The target was a GNAT family N-acetyltransferase.

Target sequence: MTITIKPYQKLDKEAVLELSIQAWSPVFPKMEKGVPKFVYDNFYPQGWEKRQINDLTAVLNEESQFAWLAFLEEELVGWIHIRLHPEDKMGEIYILAVAPRYQRQGIGKALMTYACDQIKQKGMEMVMVETGGDLGHAPARKTYENFGFEQWPVARYFKKL

Starting minibinder: SDELEKEIMASPAFQRWHRKYAPLQARMVAQMDDPGASIDSPEAKSISKEYRELRKELFAIFKALGMSPDDSIIAYVRITNFLEFLYRLAKR

The predicted pose of the binder on its target:
Amino acid sequence: MTITIKPYQKLDKEAVLELSIQAWSPVFPKMEKGVPKFVYDNFYPQGWEKRQINDLTAVLNEESQFAWLAFLEEELVGWIHIRLHPEDKMGEIYILAVAPRYQRQGIGKALMTYACDQIKQKGMEMVMVETGGDLGHAPARKTYENFGFEQWPVARYFKKL
Amino acid sequence: SDELEKEIMASPAFQRWHRKYAPLQARMVAQMDDPGASIDSPEAKSISKEYRELRKELFAIFKALGMSPDDSIIAYVRITNFLEFLYRLAKR
């Protein structure tokens, strides 16, 4: 299997947005069931798809130098976005998405390996990723654990006022 | 919206598109469900090529309806997910 990893270009934006919405479609309905309703409603008043498109558009406009795409020949099959926290000598995998019909084929591992190499070349000593503890994010948690991430357990609490 | 998606799905242009897409969807589901399937195979490459062409066709329908790029992405994913759900339900 030959995967080509290339820097993001502005002309790729719509394909990246579509792939991300496809990849996250199983996640958000399960997450909605696993979080308090008032929390979900406040974060996603126009639906999770619009929120995610807006957030990704901002990231791709402002931080495009930190995004890479995975291609199988001419088809976009996944992408990754990093952030750097030099004060902590820490990189971050901020976004990772793999197209549903190409999942469990090693694309996520290839993207994470590439990102870790980039982060290391920039002088960082560790890499972090955040994911949810809900049922919707269980596949993501398994992916990161299988790649060798070690968990810092956290809990996030909300109170309605 | 649900109403716009229903209107789209009732249109003759969409029904012509769906007649082409349905056989491709069956092949995509078979590939996804086969643990031995290779994404480098001639079948996988044929699926990828046909998918790109049919995707363009559906987005052209959305554009003819005046939909924004963002709304088109949401509709595309919702419609194709719904079609996959129906396909998998019928297989049970």
């Amino acid at each position: 299997m030959t995967i080509t990893i290339k820097p993001y270009q502005k002309l790729d934006k719509e394909a990246v947005l579509e792939l991300s919405i496809q990849a996250w479609s199983p996640v958000f309905p399960k997450m909605e069931k696993g979080v308090p309703k008032f929390v979900y409603d406040n974060f996603y008043p126009q639906g999770w798809e619009k929120r995610q498109i807006n957030d990704l558009t901002a990231v791709l406009n402002e931080e495009s130098q930190f995004a890479w795409l995975a291609f199988l020949e001419e088809e976009l099959v996944g992408w990754i976005h990093i952030r750097l926290h030099p004060e902590d000598k820490m990189g971050e995998i901020y976004i990772l998405a793999v197209a549903p019909r190409y999942q469990r084929q090693g694309i996520g591992k290839a993207l994470m390996t590439y990102a870790c190499d980039q982060i290391k070349q920039k002088g960082m000593e560790m890499v972090m990723v955040e994911t949810g503890g809900d049922l919707g994010h269980a596949p993501a948690r398994k992916t990161y654990e299988n790649f060798g991430f070690e968990q810092w357990p956290v809990a996030r609490y909300f109170k309605k006022l | 919206s649900d109403e716009l998606e229903k209107e789209i799905m009732a249109s003759p242009a969409f029904q012509r598109w769906h007649r082409k897409y349905a056989p491709l969807q069956a092949r995509m589901v078979a590939q996804m469900d086969d643990p031995g399937a290779s994404i480098d195979s001639p079948e996988a490459k044929s699926i990828s090529k046909e998918y790109r062409e049919l995707r363009k066709e559906l987005f052209a329908i959305f554009k003819a309806l005046g939909m924004s790029p963002d709304d088109s992405i949401i509709a595309y994913v919702r419609i194709t997910n719904f079609l996959e759900f129906l396909y998998r339900l019928a297989k049970r």

All structures and changes in binding described here were computed, not measured.

The first design carried D71E, at a helix 4 position that only grazed the target's K50. This variant was predicted to bind about as well as the starting design, which remained the running best. The longer glutamate kept the negative charge but found no lasting partner, suggesting that extra reach offered little here.

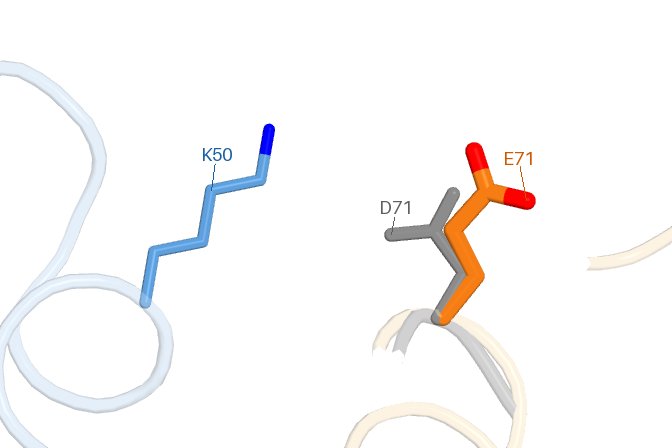
D71E beside the target's K50, with the old side chain in gray, the new one in orange and target residues in blue. In every panel, a dashed line is a polar contact in that particular model; the text follows the consensus of the predictions, so the two can differ.

R52V replaced a helix 3 arginine that formed a salt bridge with the target's E74. Compared with the running best, it produced tighter predicted binding and was carried forward. The valine rested against the target's E75, as did the binder's Y51, which gave up its hydrogen bond to the target's Q22. A compact nonpolar group may have suited the carbon stretch of E75 better than a long, flexible arginine suited E74, although contacts also shifted elsewhere.

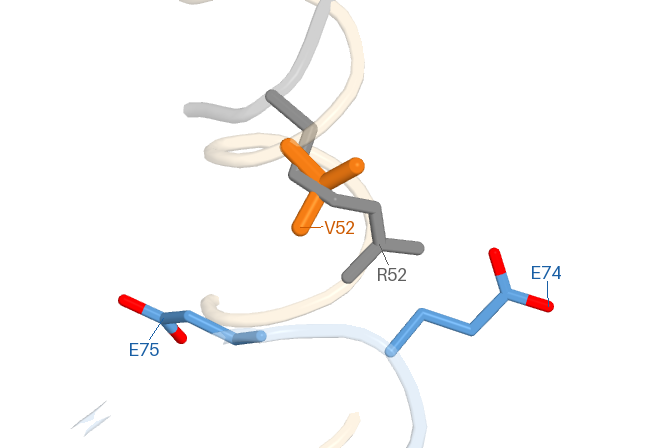
R52V with the target's E74 and E75.

Next came M28Q/K49R/Y76F. The binder's M28, on helix 2, lay against the target's R101, and its Y76, on helix 4, against the target's E18; its K49 had no regular partner. The predicted outcome was essentially no change in affinity, and the mutations were dropped. Q28 and F76 kept their predecessors' contacts, and R49 formed a salt bridge with the target's E73. Hydrogen bonds lost elsewhere, to the target's R101 and Q22, may have offset that addition.

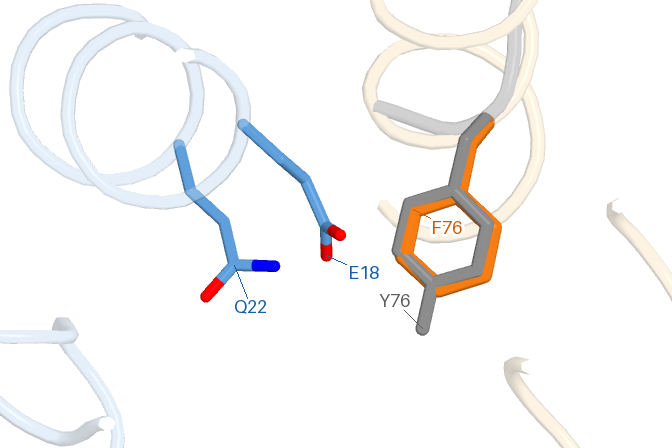
Y76F with the target's E18 and Q22.

V77Y enlarged a helix 4 residue that sat against the target's I21 and Q22. With this mutation, the binder was expected to bind worse, so valine stayed. The tyrosine kept those contacts and also reached the target's S25, W48 and E49, while a hydrogen bond to Q22 passed from the binder's N81 to its T80. The wider contacts did not explain the loss, though the ring may have nudged the helix out of a better fit.

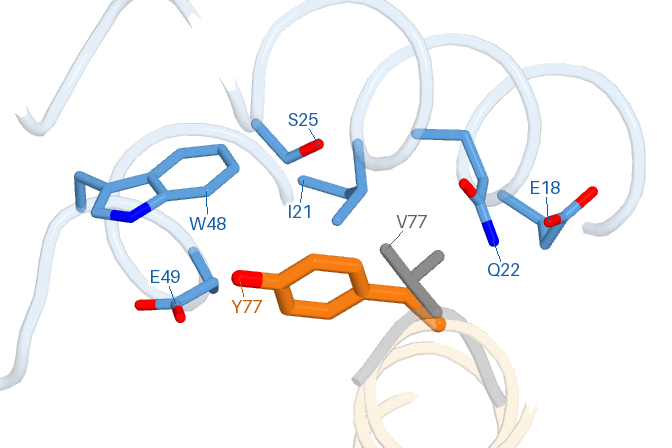
V77Y among the target's I21, Q22, S25, W48 and E49.

I74G removed a helix 4 side chain that nestled against the target's E49 and I53. On evaluation, this binder was predicted to bind far more weakly than the running best and was set aside. It could not be placed reliably on the target, so no new contacts could be read. Glycine probably sacrificed important nonpolar packing, and its flexibility may also have weakened the helix.

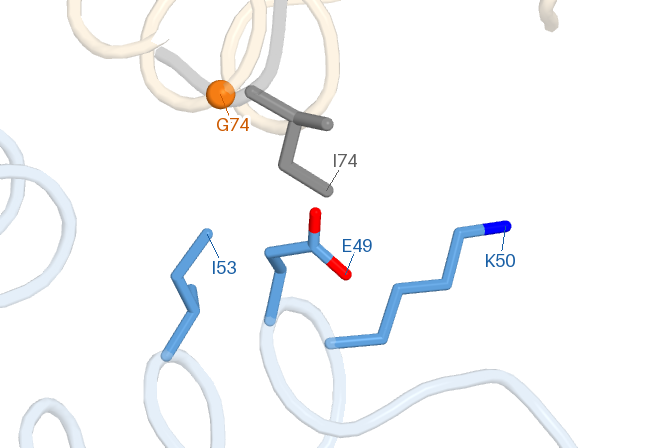
I74G laid onto the earlier design's pose, with the target's E49, K50 and I53.

Q31S/D71A/I74V shortened three binder residues: Q31 had hydrogen-bonded to the target's R101, D71 had brushed its K50, and I74 had leaned on its E49 and I53. Carrying these mutations, the binder was predicted to attach far less firmly, and none was kept. No dependable arrangement of the complex emerged. Even a small trim at position 74 may have been costly, but the other mutations could also have been responsible.

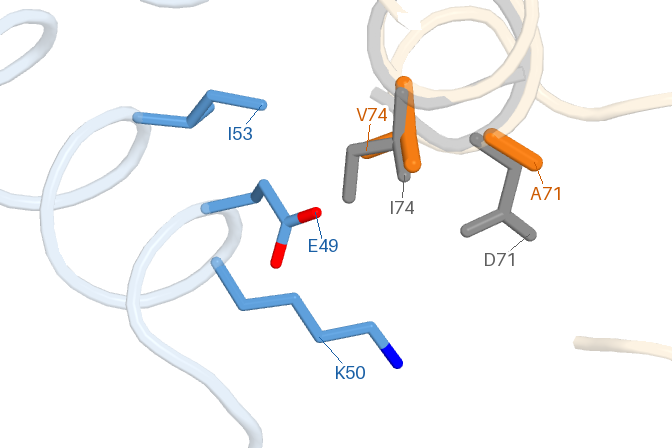
I74V and D71A laid onto the earlier design's pose, near the target's E49, K50 and I53.

D40S altered a binder loop residue that hydrogen-bonded to the backbone of the target's M1 and T2, and to the T2 side chain. The variant came out about level in predicted binding, and aspartate was retained. Serine made only glancing contact with T2. Those hydrogen bonds apparently contributed little, perhaps because a chain end tends to be mobile and exposed to water.

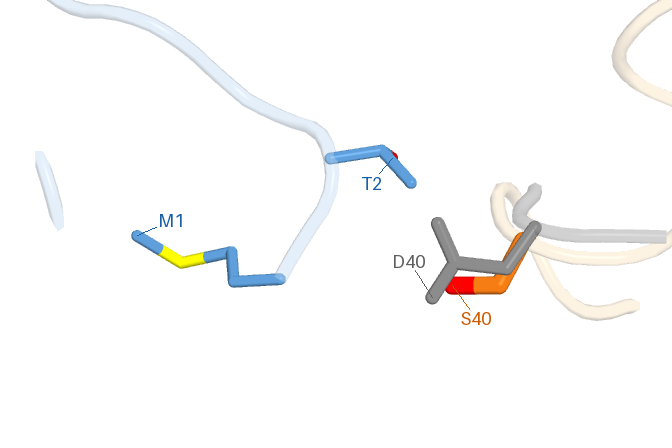
D40S with the target's M1 and T2.

V52S put a small polar residue in place of the valine resting on the target's E75. Relative to the running best, it gave looser predicted binding and was not adopted. Serine held no persistent contact with the target, although the binder's R55 and F59 gained packing against the target's E18. Simply removing arginine therefore seemed not to be the whole story at position 52: valine's own nonpolar contact probably mattered.

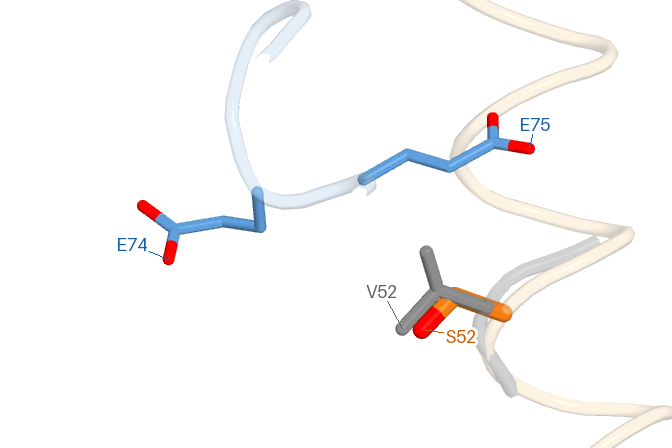
V52S with the target's E74 and E75.

F59H/D70V/Y76F spanned helices 3 and 4. The binder's F59 had skimmed the target's E18, its Y76 had pressed against that same glutamate, and its D70 had lain against the target's I53. The prediction was a gain of affinity, and this design became the running best. H59 hydrogen-bonded to E18, while V70 and F76 kept their predecessors' partners. Histidine plausibly gave the glutamate a useful polar partner, and valine may have suited the nonpolar I53 better than aspartate had, but no mutation was tested alone.

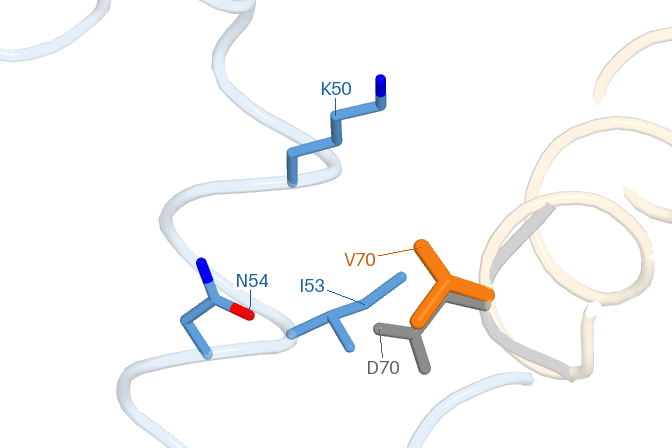
D70V with the target's K50, I53 and N54.

I39Y/S48F/F76R followed. The binder's loop residue I39 had touched the target's I3 and Y102, while S48 had hydrogen-bonded to the target's E75 and F76 had covered its E18. With these mutations, the binder was expected to bind far worse, and they were discarded. The complex was too uncertain to show contacts. Crowding by the new rings, loss of the serine hydrogen bond and the new charge at position 76 were all possible causes.

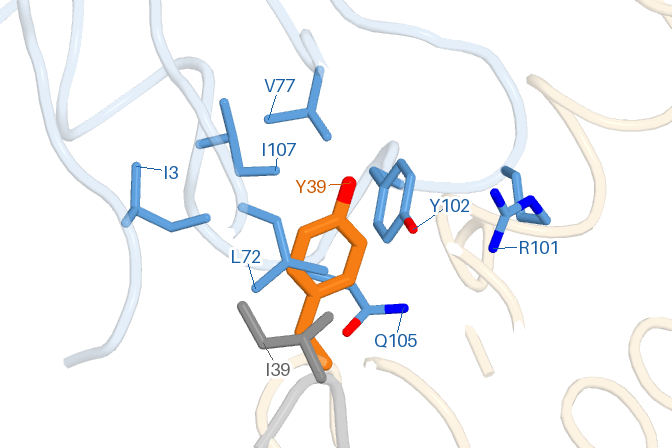
I39Y laid onto the earlier design's pose, with target residues including I3, L72, Y102 and Q105.

I74Y placed an aromatic ring where isoleucine contacted the target's E49, K50 and I53. When modelled, this binder bound far more weakly than the running best, so isoleucine stayed. No trustworthy binding position was found. Taken with the glycine result, this suggested a snug site that needed filling but could not accommodate a large ring.

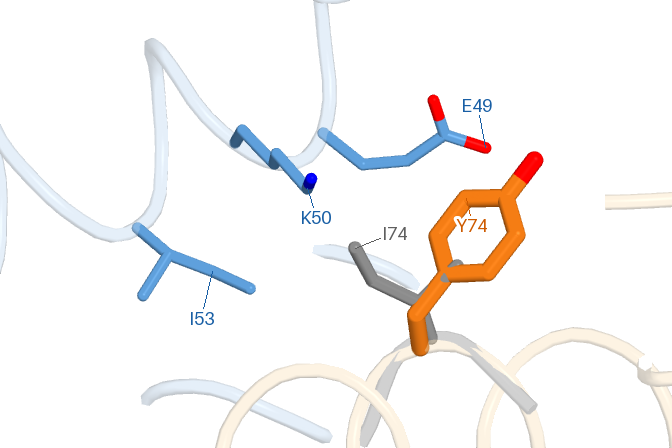
I74Y laid onto the earlier design's pose, with the target's E49, K50 and I53.

Y51K/R55Y/H59K reworked helix 3. Y51 had hydrogen-bonded to the target's Q22 and rested on its E75; R55 had touched the target's A15 and formed a salt bridge with its E18; H59 had hydrogen-bonded to that same glutamate. The predicted outcome was a large loss of affinity, leaving the running best unchanged. K51 and K59 formed salt bridges with E75 and E18, respectively, but K51 also came near the target's positively charged R101, which Y55 only brushed. Repulsion and the loss of the R55 contacts may have outweighed the new charge pairs.

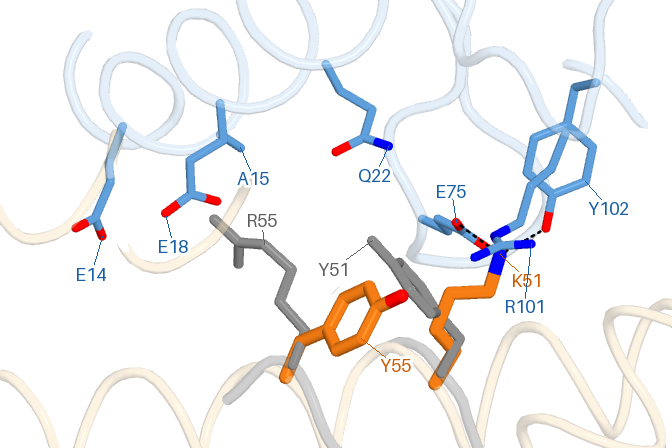
Y51K and R55Y with target residues including A15, E18, Q22, E75 and R101.

I74F/V77A/N81H ran along helix 4, where I74 met the target's E49, K50 and I53, V77 met its I21 and Q22, and N81 hydrogen-bonded to its S25. Carrying this set, the binder was expected to attach far less firmly, and the set was dropped. Its position on the target could not be established. A ring at position 74 may again have fitted poorly, though the smaller residue at 77 or the histidine at 81 could also have contributed.

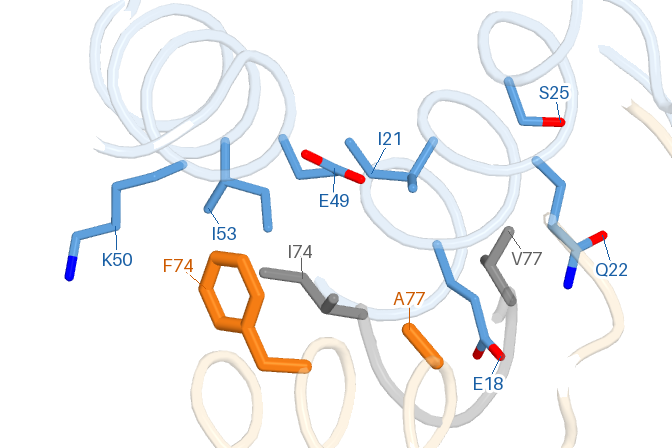
I74F and V77A laid onto the earlier design's pose, with target residues including I21, Q22, E49, K50 and I53.

In M32R/S48N/D71A, the old methionine on helix 2 had lain against the target's R101, the serine had hydrogen-bonded to its E75, and the aspartate had grazed its K50. This variant was predicted to bind far worse and was not kept. The binder adopted a different pose, with R32 and N48 only just reaching the target's Q46 and P45, respectively, and A71 making no stable contact. Placing arginine beside R101 or disturbing the bond to E75 may have disfavored the original arrangement.

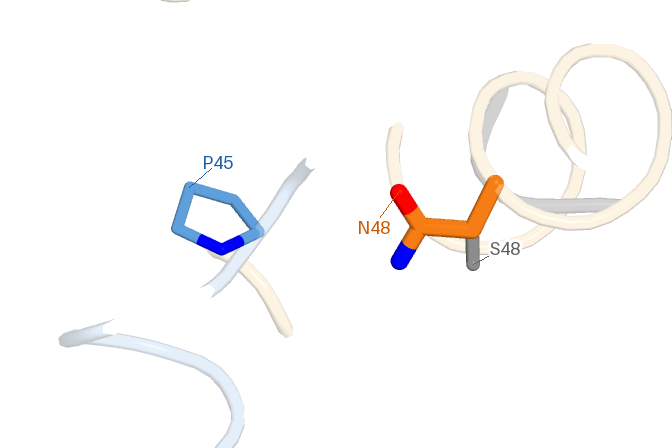
S48N with the target's P45, the old binder laid onto the new pose.

K45M/R55Q/I73T affected helices 3 and 4. K45 had lightly touched the target's T2 and E73, R55 had contacted its A15 and paired with its E18, and I73 had sat among its E14, L17, E18 and I53. Against the running best, the combination produced much looser predicted binding and was rejected. No reliable model of the complex resulted. Losing the R55 salt bridge and putting a smaller, polar residue at position 73 were the likeliest causes, but their effects could not be separated.

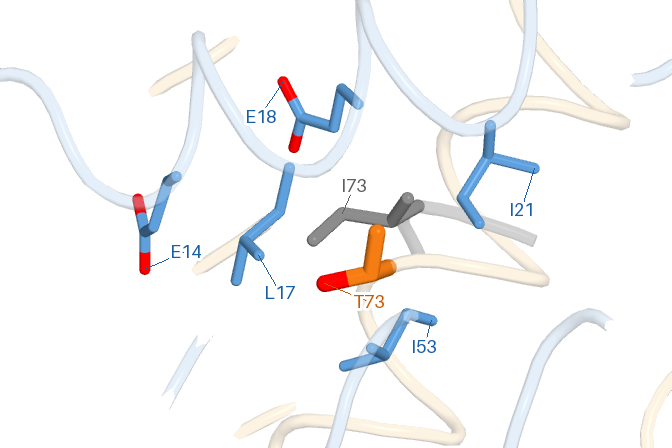
I73T with the target's E14, L17, E18, I21 and I53.

V29I/I39F/F76M exchanged nonpolar residues for others. The binder's V29 had no consistent contact, its I39 touched the target's I3 and Y102, and its F76 lay on the target's E18. Predicted affinity was about unchanged, and the running best stood. I29 remained out of contact, F39 met the target's M1, Y102 and Q105, and M76 stayed against E18. These positions appeared to tolerate different nonpolar shapes, at least in combination.

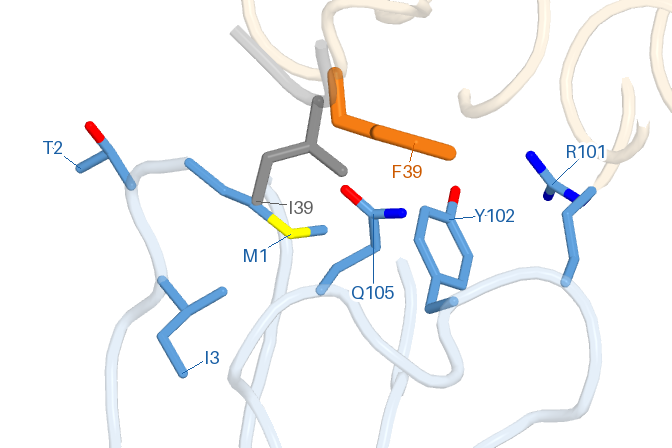
I39F with target residues including M1, I3, Y102 and Q105.

M28Y replaced a helix 2 methionine lying against the target's R101. With this mutation, the binder was expected to bind about equally well, so methionine was retained. Tyrosine kept the contact with R101, and the binder's Y51 also reached that arginine, while its Q31 lost a hydrogen bond to it. Together with the earlier glutamine variant, this suggested that position 28 was permissive.

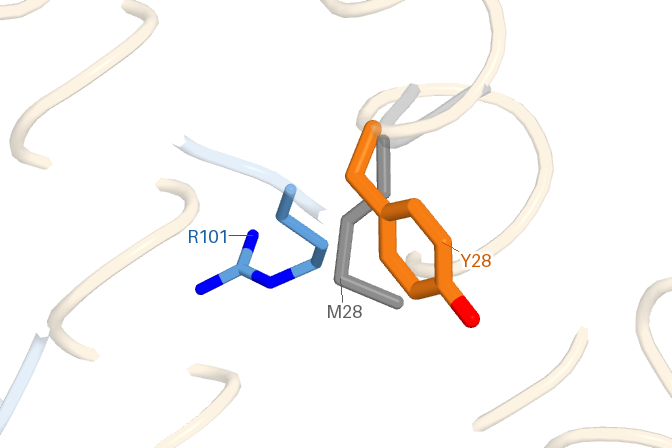
M28Y with the target's R101.

The best design overall carried R52V/F59H/D70V/Y76F. It was predicted to bind far better than the starting design, with a confidently modelled interface.

Final sequence: SDELEKEIMASPAFQRWHRKYAPLQARMVAQMDDPGASIDSPEAKSISKEYVELRKELHAIFKALGMSPVDSIIAFVRITNFLEFLYRLAKR

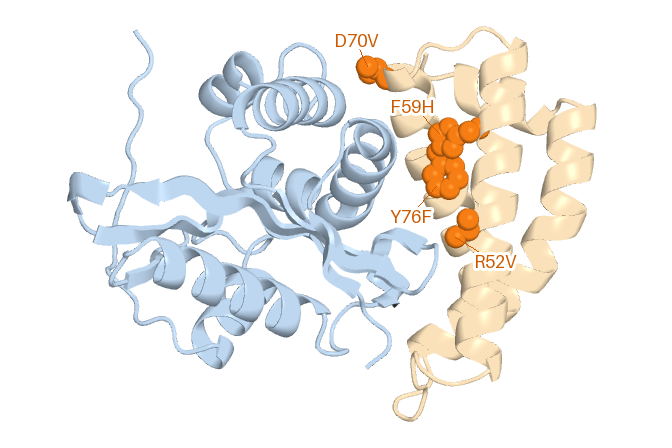
The whole final complex, with the target in pale blue, the binder in pale orange and side chains that differ from the start as orange spheres.

The predictions favored a nonpolar face on binder helix 4, with V70, I73, I74 and V77 covering the target's L17, I21, I53 and their neighbors. The evidence was clearest for isoleucine at 74, where both glycine and tyrosine were very costly, and for valine over tyrosine at 77. On helix 3, they favored valine at 52, against the target's E75, over arginine or serine.

Around this packing, the favored design offered polar partners to the target's glutamates: binder R55 and H59 for E18, S48 for E75, and R78 for E49. Its Y51 and N81 hydrogen-bonded to the target's Q22 and S25. Support for these residues, as for V70 and I73, came only from modelled contacts and combined mutations, and R78 was never varied.

Binder positions 28, 39, 40, 71 and 76 accepted some substitutions with little predicted effect. The predictions argued against large rings at 74 and 77 and against removing nonpolar bulk at 52 or 74. More tentatively, they disfavored giving up R55 or I73 and placing positive charge near the target's R101.